# Fitting a helical minibinder to a basic surface of ribosomal protein bL17

A phenylalanine on a loop, surrounded by arginines and lysines, is the most distinctive residue of this binding site. It belongs to the target, large ribosomal subunit protein bL17 from Candidatus Saccharibacteria, whose neighbouring helices add more positive charge along with leucines and a tyrosine.

Target sequence: MHRHGYKGRKFGRERDQRRALMKGLATSLVEHGKIETTLPKAKELVRYIEKLITKAKKGDLHNRRLVISGLSTQAAAYKLVDEIAPQLGGRTSGHVRVTRTRLRVGDAAQMATIEFVDELKPAGKETK

The binder has 64 residues and meets this surface with both of its helices.

Starting design: DADLEAYRAEYAETYREYRRYERLAAAAEKPNPEIEEIIFQFEFELDEEGFLIRALEREQRARQ

Folding the sequences together gives this model.
Amino acid sequence: MHRHGYKGRKFGRERDQRRALMKGLATSLVEHGKIETTLPKAKELVRYIEKLITKAKKGDLHNRRLVISGLSTQAAAYKLVDEIAPQLGGRTSGHVRVTRTRLRVGDAAQMATIEFVDELKPAGKETK
Amino acid sequence: DADLEAYRAEYAETYREYRRYERLAAAAEKPNPEIEEIIFQFEFELDEEGFLIRALEREQRARQ
Repeated sequence: MHRHGYKGRKFGRERDQRRALMKGLATSLVEHGKIETTLPKAKELVRYIEKLITKAKKGDLHNRRLVISGLSTQAAAYKLVDEIAPQLGGRTSGHVRVTRTRLRVGDAAQMATIEFVDELKPAGKETK
Repeated sequence: DADLEAYRAEYAETYREYRRYERLAAAAEKPNPEIEEIIFQFEFELDEEGFLIRALEREQRARQ
């Protein structure tokens, strides 16, 4: 349910669908550090994730709850707040970059990679 | 397709409500987490509406 409560809104259902989509993409970006999606979605995701990063850098309980509201899982929210955001320290914006990749087969959609600009080191798994 | 002016009017209304909550937050004697959450959600809402409006504007220009 939406907390905004607007009546007669033209954007309502479209907005709900966009929010759910962005929430899922943002969650994937946080979990994997890099994802591929269509170029328009990647650009929209930049704005979305930057808002979450701003709150994640503050890290207090209130801002942590706001980050949770923007991601599909609490695990992803905790990763962004506790693991990723501390590694983004010196920036005020521009925490992710978008790189065009290729056209998708079938519909020729322009694809893009979105990823964190800084090299992120999650709790290390040393594999060899 | 969508009526671009109607979408712009809805954006303007969303922005007015956003501004109202910002003023309420600024007038509060102490931080109110519920108002801050509402403001945060409006920030997403404005971006979502703006993105859709800009997409429609690009379509309109392409039809010239």

All structures here are computed rather than measured, as is every verdict on whether a substitution helps, harms or preserves binding. Each step alters the best design so far, called the parent, and is compared with it.

## Step 1: F40K

Following F40K, the complex shows impaired predicted binding. Binder Phe40, on helix 2, lies against target Lys51, Leu52, Lys55 and Leu66, whereas the variant has no reliable placement. The leucines and the hydrocarbon stems of the lysines suit a ring; another lysine probably covers them poorly and brings like charges together.

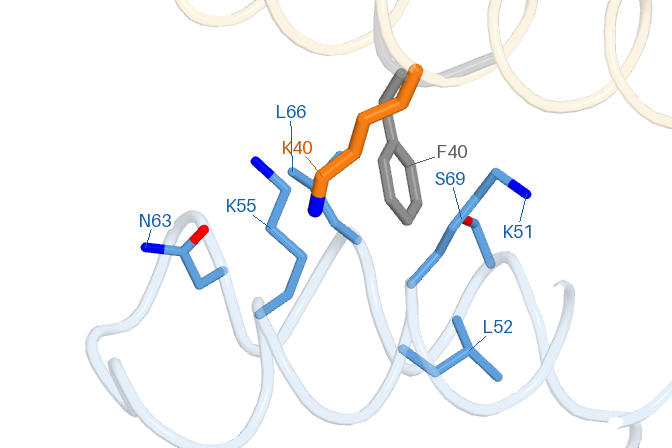
F40K laid onto the parent's pose, with the old side chain gray, the new one orange, and target residues including Lys51, Leu52, Lys55 and Leu66 blue. Each close-up shows one of several predicted models, with close polar atoms joined by dashes; some don't hold up in repeat predictions, and the text doesn't count them.

## Step 2: E43Q/L52R

E43Q/L52R is predicted to make a worse binder. On the parent's helix 2, Glu43 touches target Lys51 and Leu52 touches target Phe11. The variant's contacts are uncertain, but it removes an acid beside a lysine and puts a cation beside a nonpolar ring. Either could be costly.

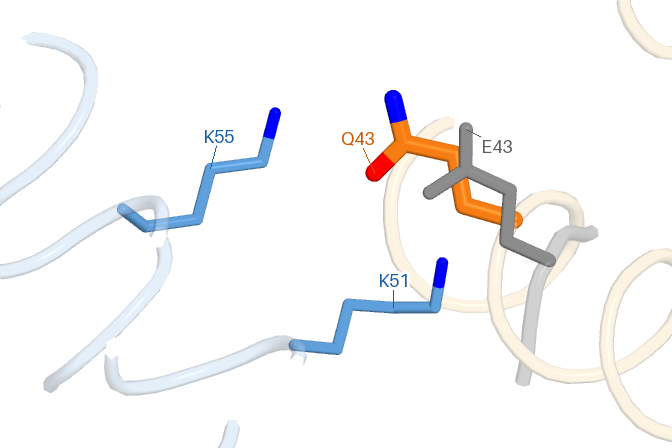
E43Q beside target Lys51 and Lys55.

## Step 3: E43Q/F44K

With E43Q/F44K, the binder is expected to bind less tightly. Binder Phe44, next to Glu43 on helix 2, nestles among target Arg19, Tyr48, Lys51 and Leu52. No dependable pose emerges for the variant. A lysine seems ill suited to these basic and nonpolar neighbours, although E43Q may share the blame.

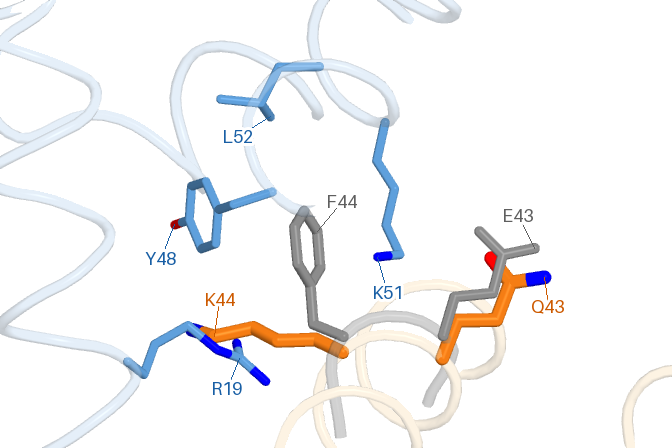
E43Q/F44K laid onto the parent's pose, with target Arg19, Tyr48, Lys51 and Leu52.

## Step 4: D3L/E10R

Under D3L/E10R, predicted binding is worse. On binder helix 1, Asp3 only grazes target Lys10, but Glu10 forms a salt bridge with target Arg15 and hydrogen-bonds to the backbone of Lys10 and Phe11. The variant cannot be placed reliably. An arginine side chain cannot accept such bonds, making E10R the likelier cause.

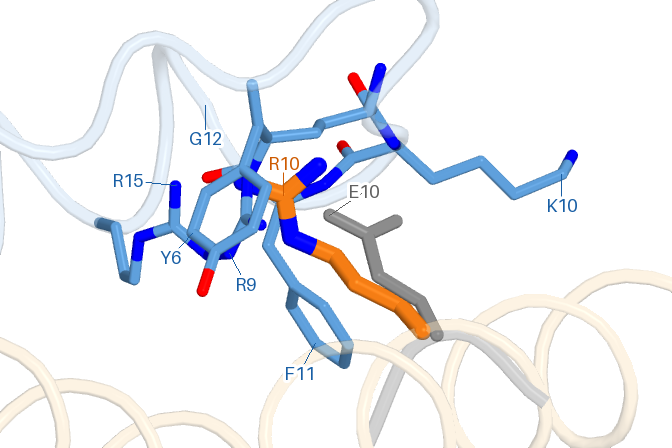
E10R laid onto the parent's pose, near target Arg9, Lys10, Phe11 and Arg15.

## Step 5: I38V/F44K

Between I38V/F44K and the parent, the predicted advantage goes to the parent. Binder Ile38, on helix 2, has no consistent contact with the target, and the variant's pose is unresolved. Suspicion falls on F44K, which again removes the ring beside target Tyr48, though valine could also destabilize the helix.

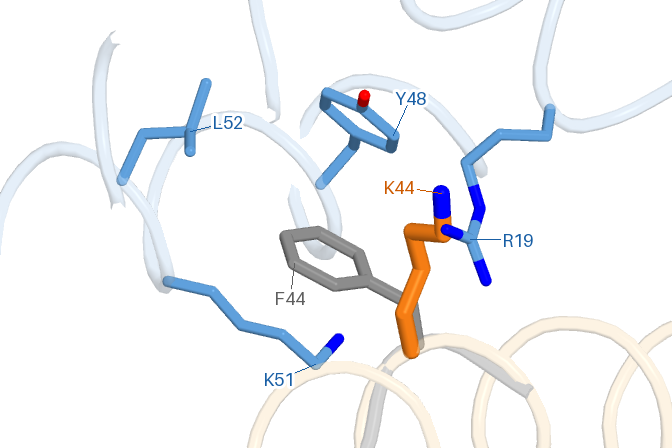
F44K overlaid on the parent's pose, among target Arg19, Tyr48, Lys51 and Leu52.

## Step 6: F44L/F51R

The F44L/F51R variant's modelled grip is looser than the parent's. Binder Phe51, two turns beyond Phe44, rests on target Pro40 and Glu44. With both rings gone, no clear binding arrangement emerges. Leucine may be too small for the space by target Tyr48, and arginine adds positive charge near target Arg47.

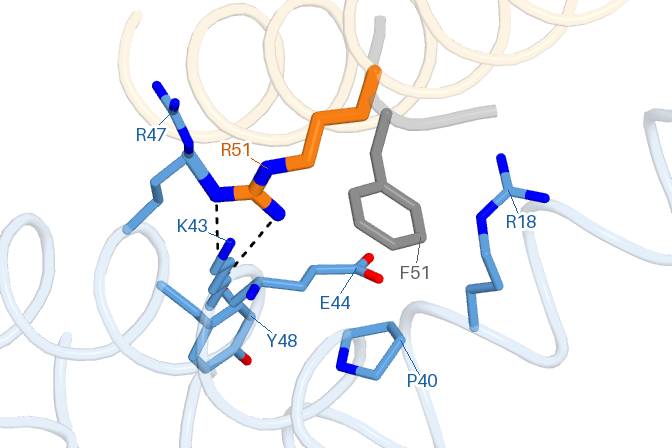
F51R near target Pro40, Lys43, Glu44 and Arg47.

## Step 7: E36N/E48R

Following E36N/E48R, computed binding is impaired. On the parent's helix 2, Glu36 hydrogen-bonds to target His62, while Glu48 touches target Arg15 and forms a salt bridge with Arg19. The new contacts cannot be assigned. Reversing a charge between arginines plausibly causes repulsion, though the shorter asparagine may matter too.

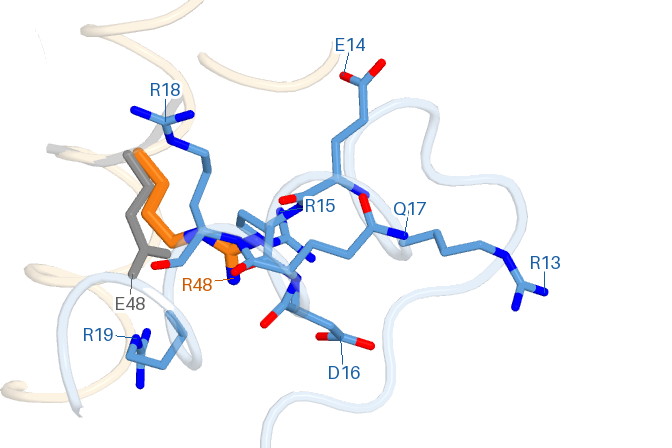
E48R laid onto the parent's pose, near target Arg15, Arg18 and Arg19.

## Step 8: F40Q

F40Q is predicted to give a poorer binder. The binder's ring no longer covers target Leu52 and Leu66, and the variant finds no trustworthy pose. Since neutral glutamine loses here as lysine does, repulsion alone is an unlikely explanation. Lost hydrophobic packing fits both results.

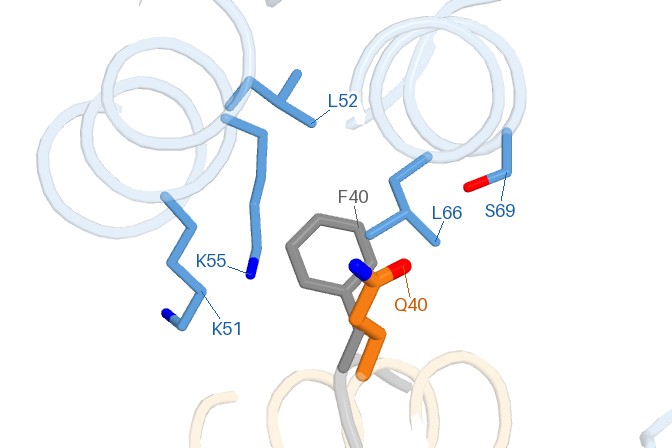
F40Q overlaid on the parent's pose, with target Lys51, Leu52, Lys55 and Leu66.

## Step 9: F44Q/F51H

With F44Q/F51H, weaker binding is expected. Polar side chains replace the binder's phenylalanines against target Tyr48 and Pro40, leaving the pose uncertain. Neither replacement normally carries much charge, which suggests that the large nonpolar surface of at least one phenylalanine matters.

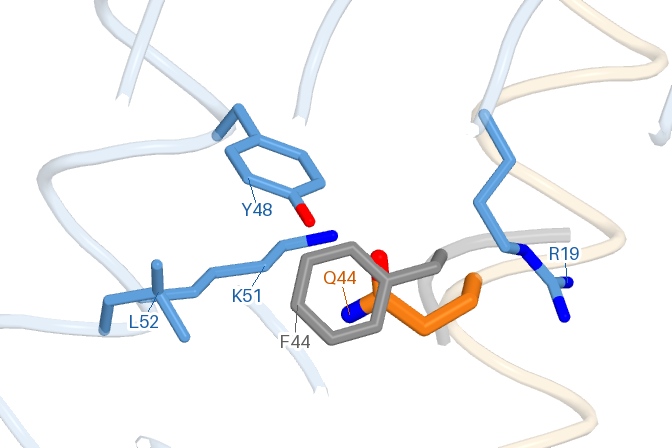
F44Q among target Arg19, Tyr48, Lys51 and Leu52.

## Step 10: F51D/R54L

Under F51D/R54L, modelled binding is worse. Binder Arg54, on helix 2, sits close to target Arg47, so leucine should relieve a repulsion. F51D, however, replaces a ring with an acid beside target Glu44, which may outweigh any relief. The variant's contacts are unresolved, and the starting design remains the parent.

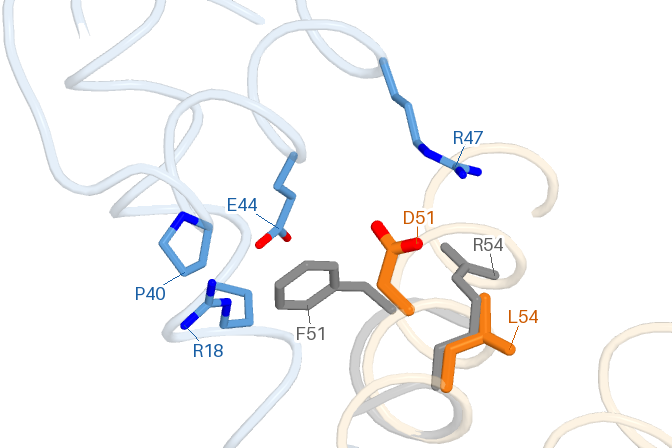
F51D/R54L laid onto the parent's pose, with target Arg18, Pro40, Glu44 and Arg47.

## Step 11: E37D

Between E37D and the parent, the predicted advantage goes to the variant. Binder Glu37, on helix 2, leans on target Leu66; the shorter Asp37 instead hydrogen-bonds to target His62, against which binder Glu36 stops packing. The charge is unchanged, so the gain may come from matching the side chain to its neighbour: an acid suits histidine better than leucine. E37D is carried forward.

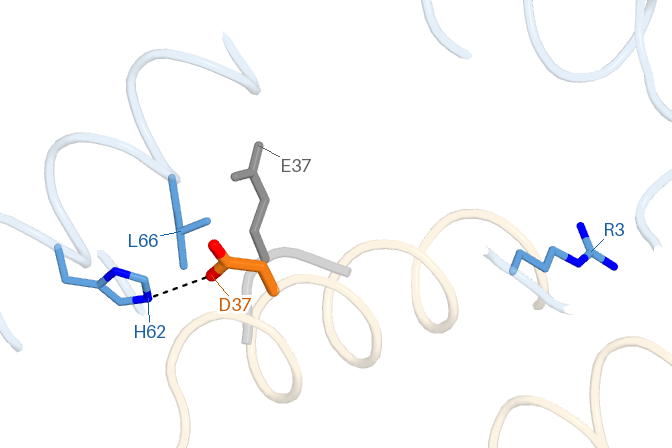
E37D with target Arg3, His62 and Leu66.

## Step 12: E36R/E48D

The E36R/E48D variant's predicted grip is far looser than the new parent's. Binder Glu36 now only brushes target His62, while Glu48 still pairs with target Arg19. The variant has no dependable placement. Aspartate may be too short to keep that salt bridge, and Arg36 adds positive charge facing a basic protein; the effects cannot be separated.

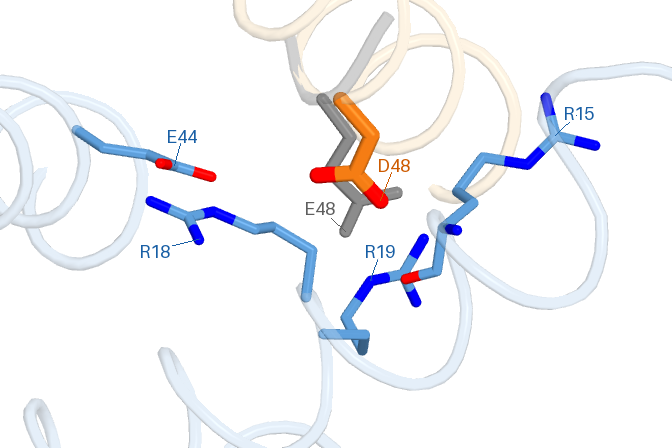
E48D overlaid on the parent's pose, with target Arg15, Arg18, Arg19 and Glu44.

## Step 13: D37Y/E49L

Following D37Y/E49L, the complex shows improved predicted binding. Binder Tyr37 trades the hydrogen bond to target His62 for packing against Arg65, Leu66 and Ser69. Further along helix 2, Leu49 gives up glutamate's contact with target Phe11 and its salt bridge to Arg15, and merely grazes Arg18.

The pose shifts: binder Pro33 meets target His62, and binder Gln41 hydrogen-bonds to target Ser69. Binder Tyr7, Asp47 and Glu48 lose their packing against target Lys10, Arg47 and Arg15, respectively. A ring well matched to the surface around target Leu66 plausibly repays these losses, but neither substitution is tested alone. Both are carried forward.

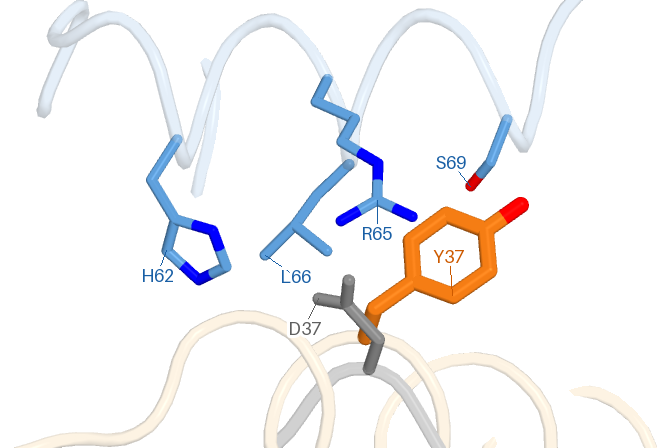
D37Y with target His62, Arg65, Leu66 and Ser69.

## Step 14: F44L/F51R

On this parent, F44L/F51R is predicted to make a far worse binder. Binder Phe44 still sits by target Tyr48, while Phe51 now lies along target Lys43, Glu44 and Arg47. As in step 6, the variant lacks a reliable pose. The new packing elsewhere apparently cannot make up for replacing both rings.

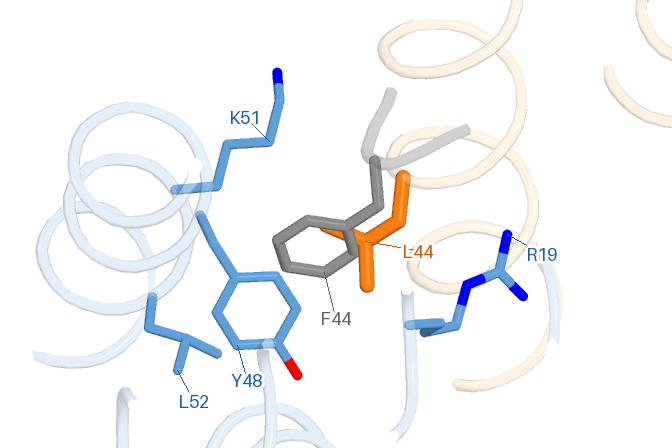
F44L among target Arg19, Tyr48, Lys51 and Leu52.

## Step 15: D3L

With D3L, the binder is expected to bind about as tightly as before. Binder Asp3 has no lasting contact in this parent, whereas Leu3 reaches target Phe11. As the pose shifts, binder Glu10 and Leu49 gain packing against target Lys10 and Arg15, respectively, and binder Pro33 leaves target His62. Gains and losses may cancel. The tie also points toward E10R as the problem in step 4, albeit on a different parent. D3L is not kept.

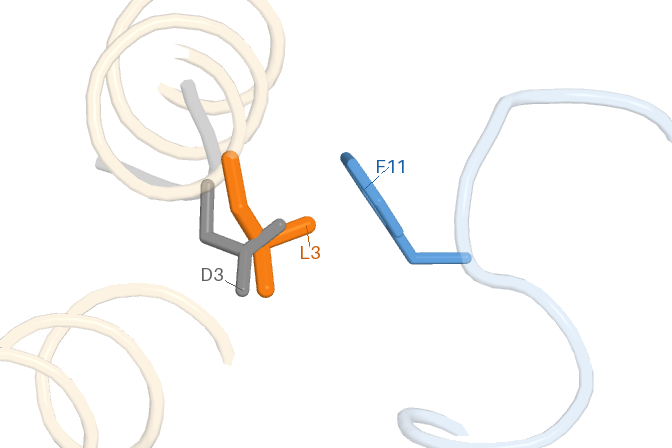
D3L beside target Phe11.

## Step 16: F40D/Q41E

Under F40D/Q41E, computed binding is much worse. In the parent, Phe40 covers target Leu52 and Leu66, and binder Gln41 hydrogen-bonds to target Arg19 and Ser69; the variant's contacts are unclear. Extra negative charge does not automatically suit a basic target. Aspartate against leucines would shed water with little in return, consistent with the other losses at position 40, though Q41E may contribute.

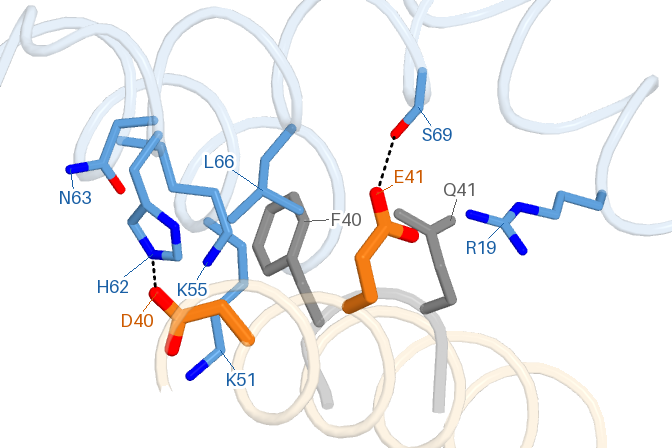
F40D/Q41E near target Arg19, Lys51, Lys55, Leu66 and Ser69.

## Step 17: Y37G/E48M

Against Y37G/E48M, the parent holds a large predicted advantage. Glycine removes the binder's ring from target Arg65, Leu66 and Ser69, and tends to loosen helices. Methionine removes the acid lying against target Arg19. With no trustworthy pose for the variant, either or both could be responsible.

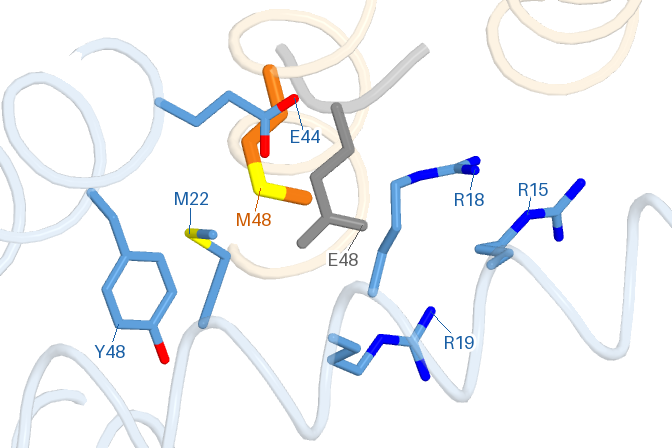
E48M near target Arg15, Arg18, Arg19 and Met22.

## Step 18: E48L

The E48L variant's modelled grip is far looser than the parent's. Binder Glu48 simply rests against target Arg19 here, a modest contact that does not by itself explain so large a loss, and Leu48 cannot be placed reliably. Attraction to the surrounding arginines is a reasonable inference. A need for both negative charge and reach would also fit the arginine, aspartate and methionine variants.

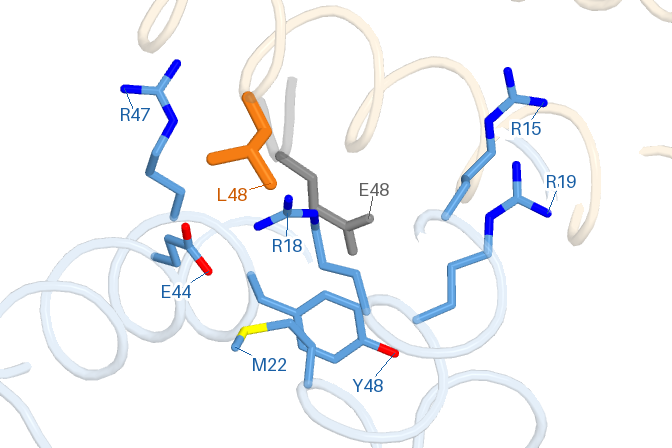
E48L near target Arg15, Arg18, Arg19, Met22 and Tyr48.

## Step 19: Y7F/P33Y

Following Y7F/P33Y, predicted binding improves. On binder helix 1, Phe7 loses tyrosine's hydrogen bond to target Glu14 but keeps the contact with Phe11 and adds Lys10. Near the start of helix 2, Tyr33 lies against target Arg65 and Leu66, where the parent's proline touches His62.

The pose shifts again. Binder Asp3 forms a salt bridge with target Lys10, and binder Asp47 regains target Arg47. Binder Gln41 loses its bond to target Ser69, and binder Phe44 leaves target Leu52. Broader packing at both ends of the interface may explain the gain, which cannot be assigned to either substitution alone. Both are kept.

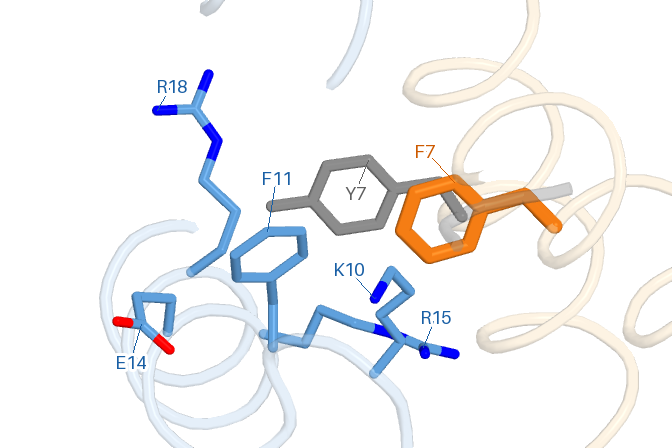
Y7F with target Lys10, Phe11, Glu14 and Arg15.

## The resulting design: Y7F/P33Y/E37Y/E49L

The step 19 variant is the best overall, with predicted binding far better than that of the starting design.

Final design: DADLEAFRAEYAETYREYRRYERLAAAAEKPNYEIEYIIFQFEFELDELGFLIRALEREQRARQ

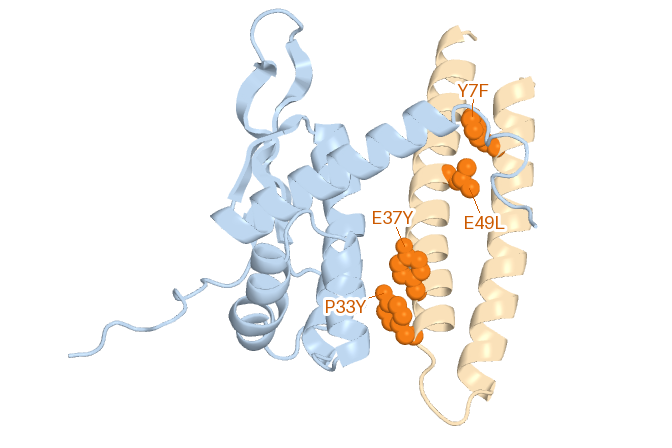
The whole final complex, with the target pale blue, the binder pale orange, and the side chains that differ from the start as orange spheres.

## What this target wants from a binder

The predictions favor a row of aromatic side chains along binder helix 2. Phe40, against target Leu52, Leu66 and the nearby lysines, has the most direct support. Phe44 by target Tyr48 and Phe51 by target Glu44 and Arg47 also appear important, though they are changed only in combinations. Paired substitutions likewise favor binder Tyr33 and Tyr37 around target Leu66, and binder Phe7 against the loop bearing target Phe11.

Around these rings, the predictions favor well-placed acids. Binder Glu48, facing target Arg19, is the clearest case, followed by Glu10 at target Arg15. Binder Glu45 and Asp47 also form modelled salt bridges but are never varied. Not every acid is needed, since binder positions 3 and 49 tolerate leucine.

The changes to avoid are those that put polar or charged groups in place of the central rings, add lysine or arginine facing this basic surface, or take the glutamate away from position 48.